# Side-chain changes in an antibody Fv directed at ThiS

The target is the sulfur carrier protein ThiS from Desulfobulbales. Its site spans strands and adjoining loops, where hydrophobic side chains lie among charged ones.

Target sequence: MEIYINGKPEETGPSNIHQLVDKKGLKADSLVVELNRQIIKQTQWHEVHLQDGDRLELLSFVGGG

Starting Fv, comprising heavy-chain (HC) and light-chain (LC) variable domains: VH: QVQLQQSGPRLVRPSQTLSLTCAISGDSVSTDGDTWSWIRQSPSRGLEWLGRTIYVDKWFNDYAVSVKSRITVNPDTSRNQFTLQLNSVTPEDTALYYCARFRLNEGLSYFDYWGQGTLVTVSS VL: QSALTQPASVSGSPGQSITISCTGTSSDIGSYRYVSWYQQHPDKAPKVLLYDVSERASGVSSRFSGSKSGNTASLTISGLQAEDQADYHCSSLDDKMRQVFGGGTKLTVL

Backbone model:
């Protein structure tokens, strides 16, 4: 399926947000995720599955809270 | 109606720390997806984003590369405000400083509320 | 962080249309639709006009419109009026999701 990550198209297999973040090697505790203009809290990442045409914004922050 | 009210000194000596405060009314500093930024403006550099803080289940900060070794942006939920600390200032830090809200939710991606601005002069 | 390039000044007569360009790179304007435009009158904070390239903020006249092509975003003001005389700033997010601004454009209405 094709999704958009930070404005760029990417081909991916079936995945939830947690699996995508892990696959990209991103540090979860420095990341805020927005899916289709809605912030998805980290506790929901395992339950939210990506769909064809989804728009995902991965906001990487230094030092988190 | 959201309002951002700035306060802090207008004159700072070189090598000292510049500290500014932005008090928020009509919103909470900890509202999910609301990002709180400091932006400065000078004739030579125009508008320059310095850094932000955001709350999404915990606090996140991000800073411009040009200042990241010297800057801290701190939220204060008890006073509903956020602060800028910029260490080791030089005359090149002389600028008009703004705080501003950037909404990152429901398709809104712009600075919708700005403080009134604080002109900070760094001089001996 | 990269700076966006704007012309230093533009001018127009009342009733004309003018366009202000904002050129970035493939790492900001070229890849993302997080382009916003701000109007700033003397001694005032900037006020948003457009976001997401072409969406008008609440209360903004339809005389203001936006577009982008490649690495360049454009603000067009039609039916130019005296009160449009101001500084105009573009902004985008870069590939680190950090804010970048253009250098600003002074619009003179003659």
């Amino acid at each position: 399926m094709e999704i958009y990550i930070n404005g760029k198209p990417e081909e991916t297999g079936p995945s939830n947000i947690h699996q995508l973040v892990d696959k990209k090697g991103l540090k979860a505790d420095s990341l805020v995720v927005e899916l289709n203009r809605q912030i998805i809290k980290q506790t929901q990442w395992h339950e939210v599955h990506l769909q064809d045409g989804d728009r995902l914004e991965l906001l990487s922050f230094v030092g988190g809270g | 109606q959201v309002q951002l009210q700035q306060s802090g000194p207008r004159l700072v000596r070189p090598s000292q720390t510049l500290s500014l405060t932005c008090a928020i009314s009509g919103d909470s500093v900890s509202t999910d997806g609301d990002t709180w930024s400091w932006i400065r403006q000078s004739p030579s550099r125009g508008l320059e984003w310095l850094g932000r803080t955001i709350y999404v289940d915990k606090w996140f900060n991000d800073y411009a590369v040009s200042v990241k070794s010297r800057i801290t942006v701190n939220p204060d939920t008890s006073r509903n405000q956020f602060t800028l600390q910029l260490n080791s200032v030089t005359p090149e830090d002389t600028a008009l400083y703004y705080c501003a809200r950037f909404r990152l939710n429901e398709g809104l991606s712009y600075f919708d509320y700005w403080g009134q601005g604080t002109l900070v002069t760094v001089s001996s | 962080q990269s700076a966006l390039t704007q012309p230093a000044s533009v001018s127009g007569s009342p009733g004309q249309s003018i366009t202000i360009s904002c050129t970035g790179t493939s790492s900001d304007i070229g890849s993302y639709r997080y382009v916003s435009w701000y109007q700033q009158h003397p001694d005032k904070a900037p006020k948003v006009l457009l976001y997401d390239v072409s969406e008008r903020a609440s209360g903004v006249s339809s005389r203001f419109s936006g577009s982008k092509s490649g690495n360049t975003a454009s603000l067009t003001i039609s039916g130019l009026q005296a009160e449009d005389q101001a500084d105009y700033h573009c902004s985008s997010l870069d590939d680190k999701m950090r804010q970048v601004f253009g250098g600003g454009t002074k619009l003179t209405v003659l």

Numbering runs sequentially along each chain. All structures are computed, as is every verdict on whether a change strengthens, weakens or maintains binding; nothing is measured.

In the starting model, CDR-H2 covers target V32, I39 and F61, while HC D32 and D57 form salt bridges with target K41. CDR-H3 meets target E34, R37 and L59, and the light chain reaches target N6, G7, R37 and E57. Each candidate is compared with the parent sequence, the best design up to that point.

## HC L104K

With HC L104K, the modelled interaction gets weaker. The parent's CDR-H3 leucine rests against target E34 and L59, whereas the lysine candidate cannot be placed reliably on the target. Lysine might seem a natural partner for the glutamate, but the result suggests that nonpolar packing matters more here.

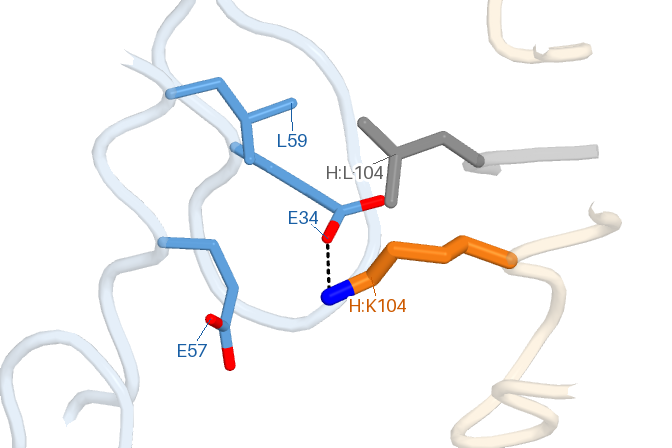
HC L104K is shown with the old side chain in gray, the new one in orange, and target E34, E57 and L59 in blue. Throughout, dashed lines are the polar contacts of just the one model drawn; the text counts only contacts that most of the models share.

## HC D57E, HC F60W and LC R98L

Combining HC D57E, HC F60W and LC R98L weakens the modelled interaction. In the parent sequence, HC D57 pairs with target K41, HC F60 lies against target S30, L31, V32 and F61, and LC R98 in CDR-L3 has no consistent contact. No dependable complex emerges. The larger CDR-H2 side chains may fit poorly, but the effects cannot be separated.

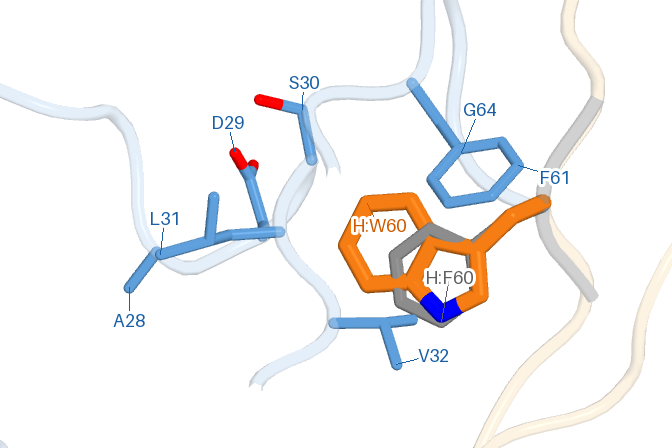
HC F60W is laid onto the parent's pose beside target A28, D29, S30, L31, V32, F61 and G64.

## HC F60M

HC F60M leaves the modelled interaction about as strong as before and is not retained. Methionine keeps the packing against target S30, V32 and F61, losing only that with L31. A flexible hydrophobic chain can apparently stand in for the aromatic ring.

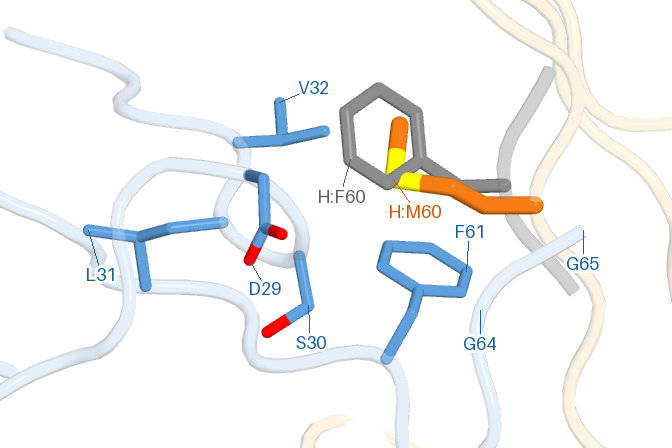
HC F60M appears among target D29, S30, L31, V32, F61, G64 and G65.

## HC G33E, W59F and G107V

The candidate carrying HC G33E, W59F and G107V has a weaker modelled interaction. Originally, HC G33 in CDR-H1 grazes target I39, HC W59 in CDR-H2 grazes target G64 and G65, and the HC G107 backbone in CDR-H3 hydrogen-bonds to target R37. The candidate's placement is uncertain. Adding side chains at the glycines could crowd the interface or restrict the loops.

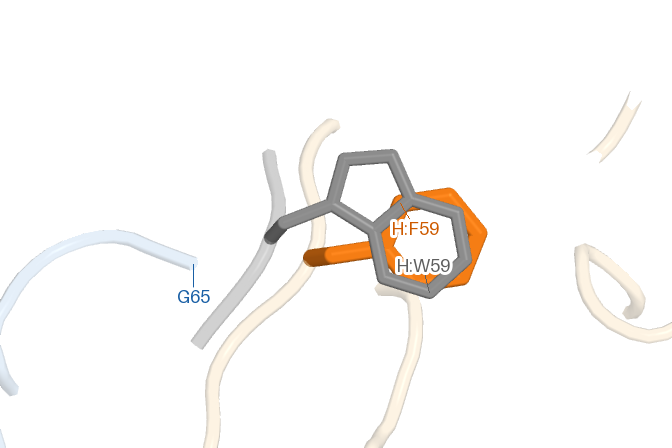
HC W59F is drawn with target G65.

## LC Y34L and D52P

LC Y34L and D52P together make the modelled interaction weaker. In the parent, LC Y34 in CDR-L1 hydrogen-bonds to target E57, and LC D52 in CDR-L2 forms a salt bridge with target R37. Neither new side chain can supply those polar interactions, which may explain why the candidate has no reliable binding arrangement.

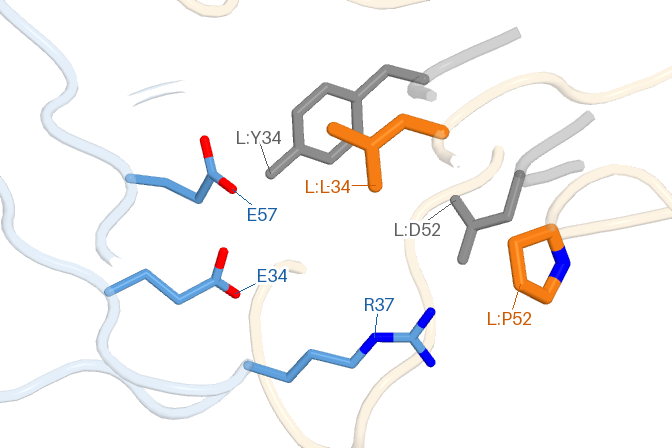
LC Y34L and D52P are shown with target E34, R37 and E57.

## HC S109Y and LC Y34K

The modelled interaction gets stronger with HC S109Y and LC Y34K, and both enter the parent sequence. HC S109 in CDR-H3 has no persistent partner, but tyrosine reaches target E34, packing against it and forming a hydrogen bond. LC K34 exchanges the former tyrosine's hydrogen bond and packing at target E57 for a salt bridge. Both changes offer donors to acidic strand residues, so this comparison credits neither alone.

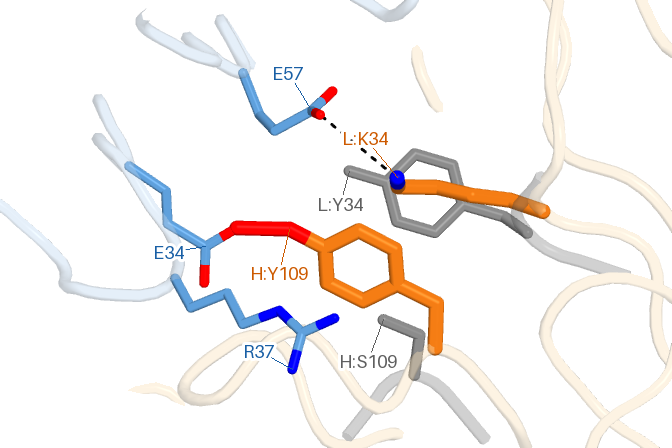
LC Y34K and HC S109Y appear with target E34, R37 and E57.

## HC V56M and F60H

HC V56M with F60H gives a weaker modelled interaction. HC position 56 leaves target V32 and I39 for F61, while HC position 60 leaves target S30 and V32 and lies against F61 and V62. The Fv shifts, gaining polar contacts elsewhere but losing the salt bridge from HC D57 to target K41 and the hydrogen bond from HC K58 to the target D29 backbone. The new contacts seem not to compensate for displacing CDR-H2.

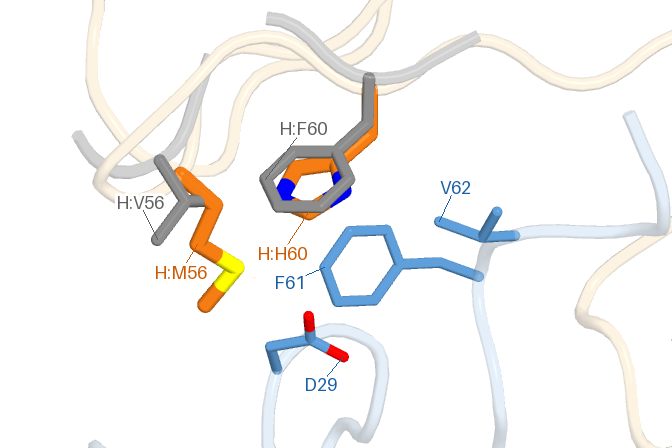
HC F60H and V56M are shown with target D29, F61 and V62, the parent being laid onto the new pose.

## HC R52D

The single change HC R52D makes the modelled interaction far weaker. The CDR-H2 arginine lies against target F61, and with aspartate no trustworthy pose is found. A short carboxylate probably cannot replace the broad surface that arginine presents to an aromatic ring.

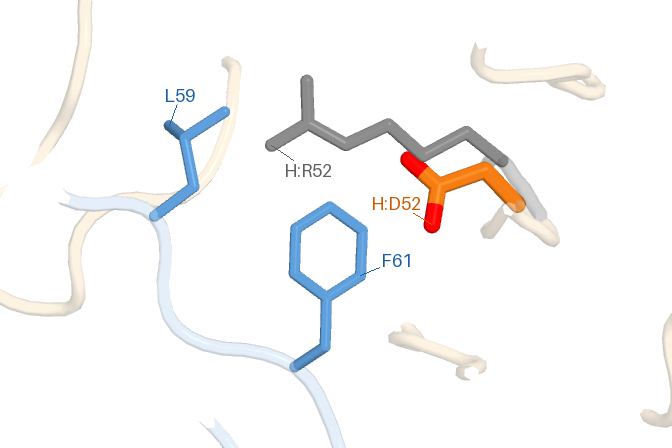
HC R52D is drawn beside target L59 and F61.

## HC F60V and G107L

With HC F60V and G107L, the modelled interaction gets much weaker. In the parent, HC F60 covers target S30, V32 and F61, and HC G107 lightly contacts target E34 and R37. The candidate has no well-defined placement. Valine may be too short for the first patch, leucine too bulky for the second, or both.

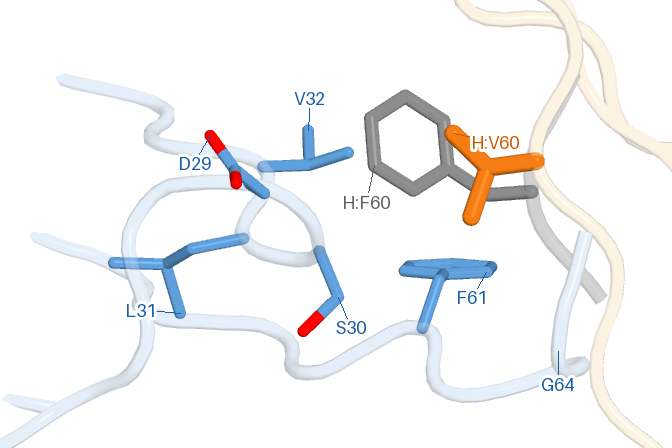
HC F60V appears with target D29, S30, L31, V32, F61 and G64.

## HC D32E

After HC D32E, the modelled interaction is essentially unchanged, so the parent sequence stands. Either acid at this CDR-H1 position forms a salt bridge with target K41, although the candidate loses packing between HC Y109 and target E34. The flexible lysine appears to accommodate either length.

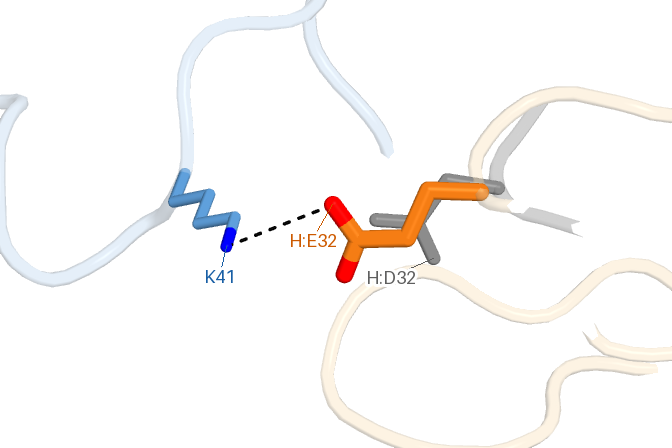
HC D32E is shown with target K41.

## HC R52Y, LC Y32R and LC R33D

HC R52Y, LC Y32R and LC R33D jointly strengthen the modelled interaction and are carried forward. HC Y52 preserves the packing on target F61, consistent with a need for a broad side chain there. In CDR-L1, LC Y32 only rests against target N6 and G7. Its arginine replacement packs against and hydrogen-bonds to target N6, bonds to the L58 backbone, and forms a salt bridge with E57. LC D33 brushes target G7, where the former arginine has no steady contact.

Elsewhere, LC M97 gains contact with target F61, while HC F60 leaves target V32 and HC N61 loses a backbone bond to target V62. The new arginine network is a plausible contributor, but its effect is not isolated.

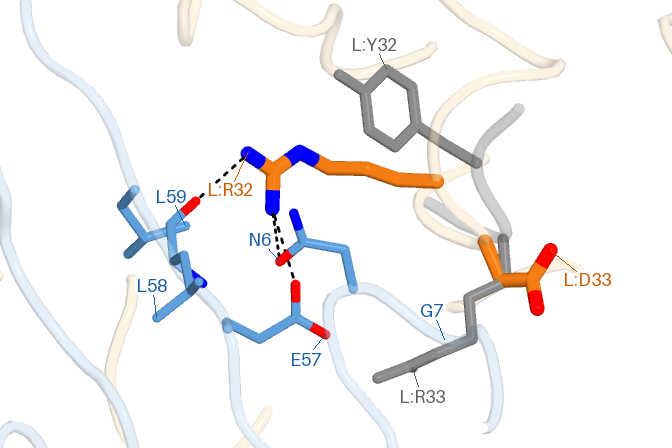
LC Y32R and R33D appear with target N6, G7, E57, L58 and L59, with the parent superimposed on the new pose.

## HC N105E and Y109D

A far weaker modelled interaction follows HC N105E and Y109D. At HC position 105 in CDR-H3, glutamate keeps asparagine's packing on target I39 and the hydrogen bond to its backbone. HC D109, however, loses the tyrosine's hold on target E34, and LC R32 loses its hydrogen bonds to target N6 and L58. Lost reach and added negative charge near an acidic surface may both contribute.

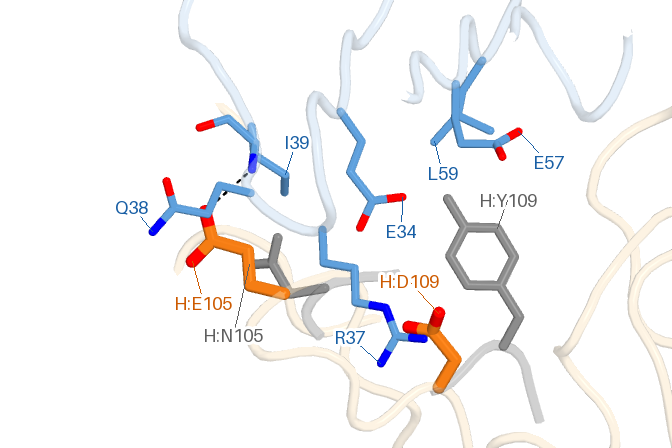
HC N105E and Y109D are drawn with target E34, R37, Q38, I39, E57 and L59.

## HC G33S and LC R32L

Pairing HC G33S with LC R32L greatly weakens the modelled interaction. Serine, like glycine, only skims target I39. Leucine keeps none of the arginine's contacts with target N6, E57 and L58, and the backbone bond between HC E106 and target R37 also disappears. The missing CDR-L1 polar network is the likelier cause, though an effect of serine cannot be excluded.

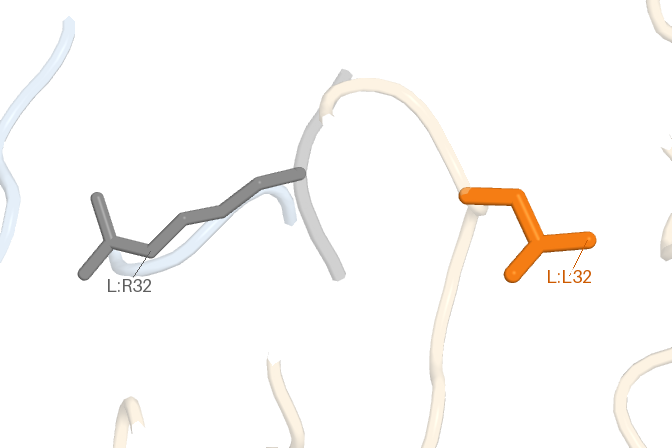
LC R32L is shown with the parent laid onto the new pose and no target residue near enough to draw.

## HC Y109I

On its own, HC Y109I makes the modelled interaction much weaker. Tyrosine packs against and hydrogen-bonds to target E34, whereas isoleucine finds no lasting contact, and the hydrogen bonds of LC R32 rearrange. Hydrophobicity alone thus seems insufficient. Serine and aspartate also fail to engage the target from here, suggesting that the position needs tyrosine's combination of length and a hydroxyl group.

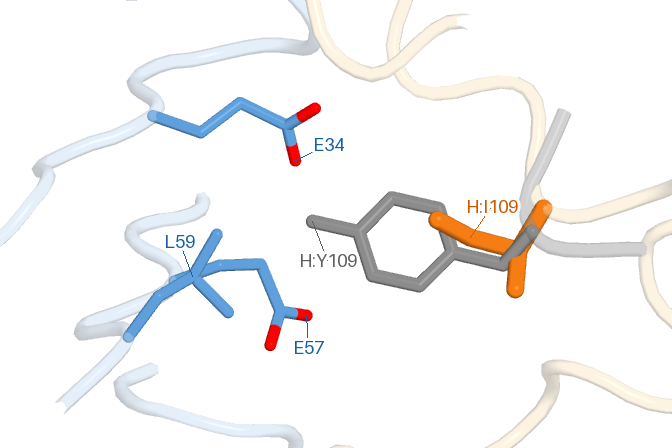
HC Y109I appears beside target E34, E57 and L59.

## LC K34Y

LC K34Y, which restores the starting residue, makes the modelled interaction stronger and joins the parent sequence. By this stage the lysine has only marginal contact with target E57. Tyrosine hydrogen-bonds to that glutamate and leans on target R37. The pose shifts, bringing HC F60 onto target V32 and HC L104 onto target E34, while HC Y109 loses its packing on that residue.

With LC R32 now pairing with target E57, a second positive charge may be less useful than a ring that both packs and donates a hydrogen bond. A residue kept as part of a favorable pair need not be the best choice at its position.

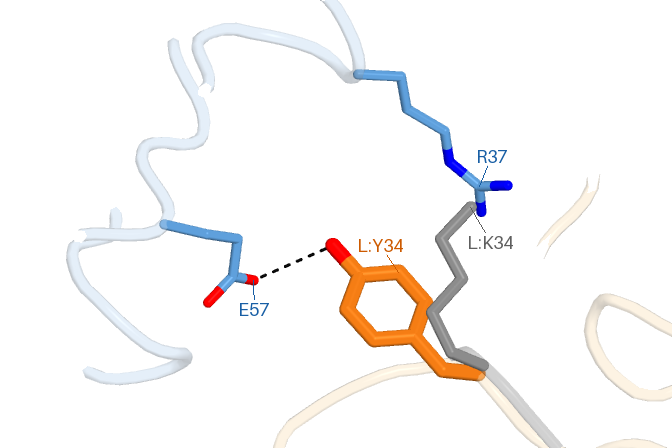
LC K34Y is shown with target R37 and E57, with the parent overlaid on the new pose.

## LC D95P

The modelled interaction holds roughly steady with LC D95P, which is not kept. This CDR-L3 aspartate grazes target N6, and proline grazes both N6 and E57, while LC R32 gains packing on target G7. The position's peripheral role may explain its tolerance.

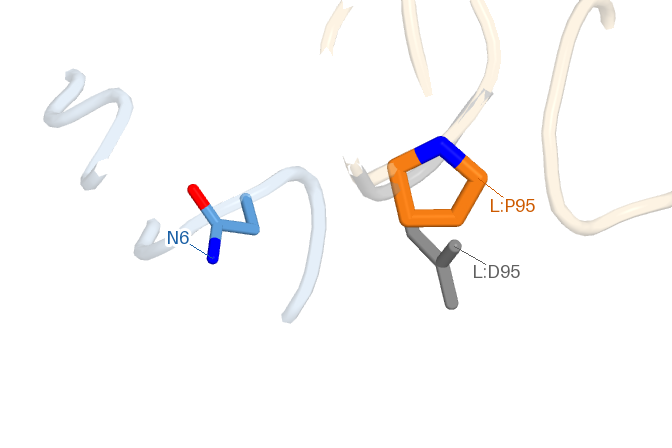
LC D95P is drawn with target N6.

## HC G33H, HC F60I and LC Y34H

With HC G33H, HC F60I and LC Y34H, the modelled interaction becomes far weaker. HC H33 packs against target V32, where glycine only grazes target I39. HC I60 keeps target S30 and F61 but loses V32, and LC H34 keeps the hydrogen bond to target E57 but loses R37. The Fv shifts and, despite new contacts, gives up the salt bridge from HC D32 to target K41 and the packing of HC V56 on target I39. This displacement may explain the result, but no single change can be blamed.

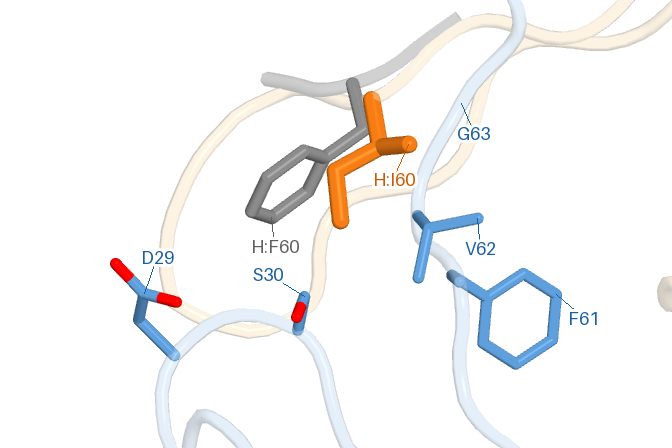
HC F60I appears with target D29, S30, F61, V62 and G63, the parent being laid onto the new pose.

## The resulting design and the preferences of the site

The best design overall is the candidate produced by LC K34Y. It differs from the start by HC R52Y, HC S109Y, LC Y32R and LC R33D. Its modelled interaction is far stronger than the starting one, and its interface is predicted with confidence.

Final sequence: VH: QVQLQQSGPRLVRPSQTLSLTCAISGDSVSTDGDTWSWIRQSPSRGLEWLGYTIYVDKWFNDYAVSVKSRITVNPDTSRNQFTLQLNSVTPEDTALYYCARFRLNEGLYYFDYWGQGTLVTVSS VL: QSALTQPASVSGSPGQSITISCTGTSSDIGSRDYVSWYQQHPDKAPKVLLYDVSERASGVSSRFSGSKSGNTASLTISGLQAEDQADYHCSSLDDKMRQVFGGGTKLTVL

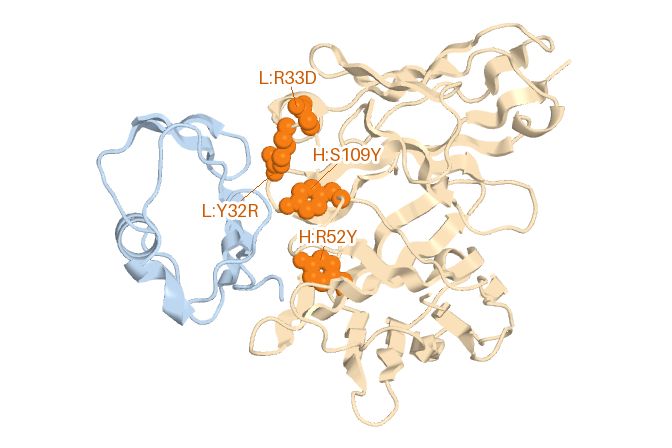
The whole final complex shows the target in pale blue, the Fv in pale orange, and side chains differing from the start as orange spheres.

Over target V32, I39 and F61, the predictions favor broad or nonpolar side chains, supplied by HC Y52, I54, V56 and F60, with methionine tolerated at HC position 60. Nearby, HC position 104 favors leucine over lysine.

At the target's acidic strand residues, they favor long hydrogen-bond donors: HC Y109 for target E34, and LC R32 with LC Y34 for target E57. Single changes support both tyrosines, while the evidence for arginine comes from combinations. The target's basic loop residues are met by acids, with HC D32 (or glutamate) and HC D57 at target K41, and LC D52 at target R37.

The predictions disfavor aspartate at HC position 52 and shorter side chains at HC position 109. More tentatively, because these changes occur only in combinations, they argue against leucine at LC positions 32 and 34, valine, isoleucine, histidine or tryptophan at HC position 60, and replacing HC G33 or G107.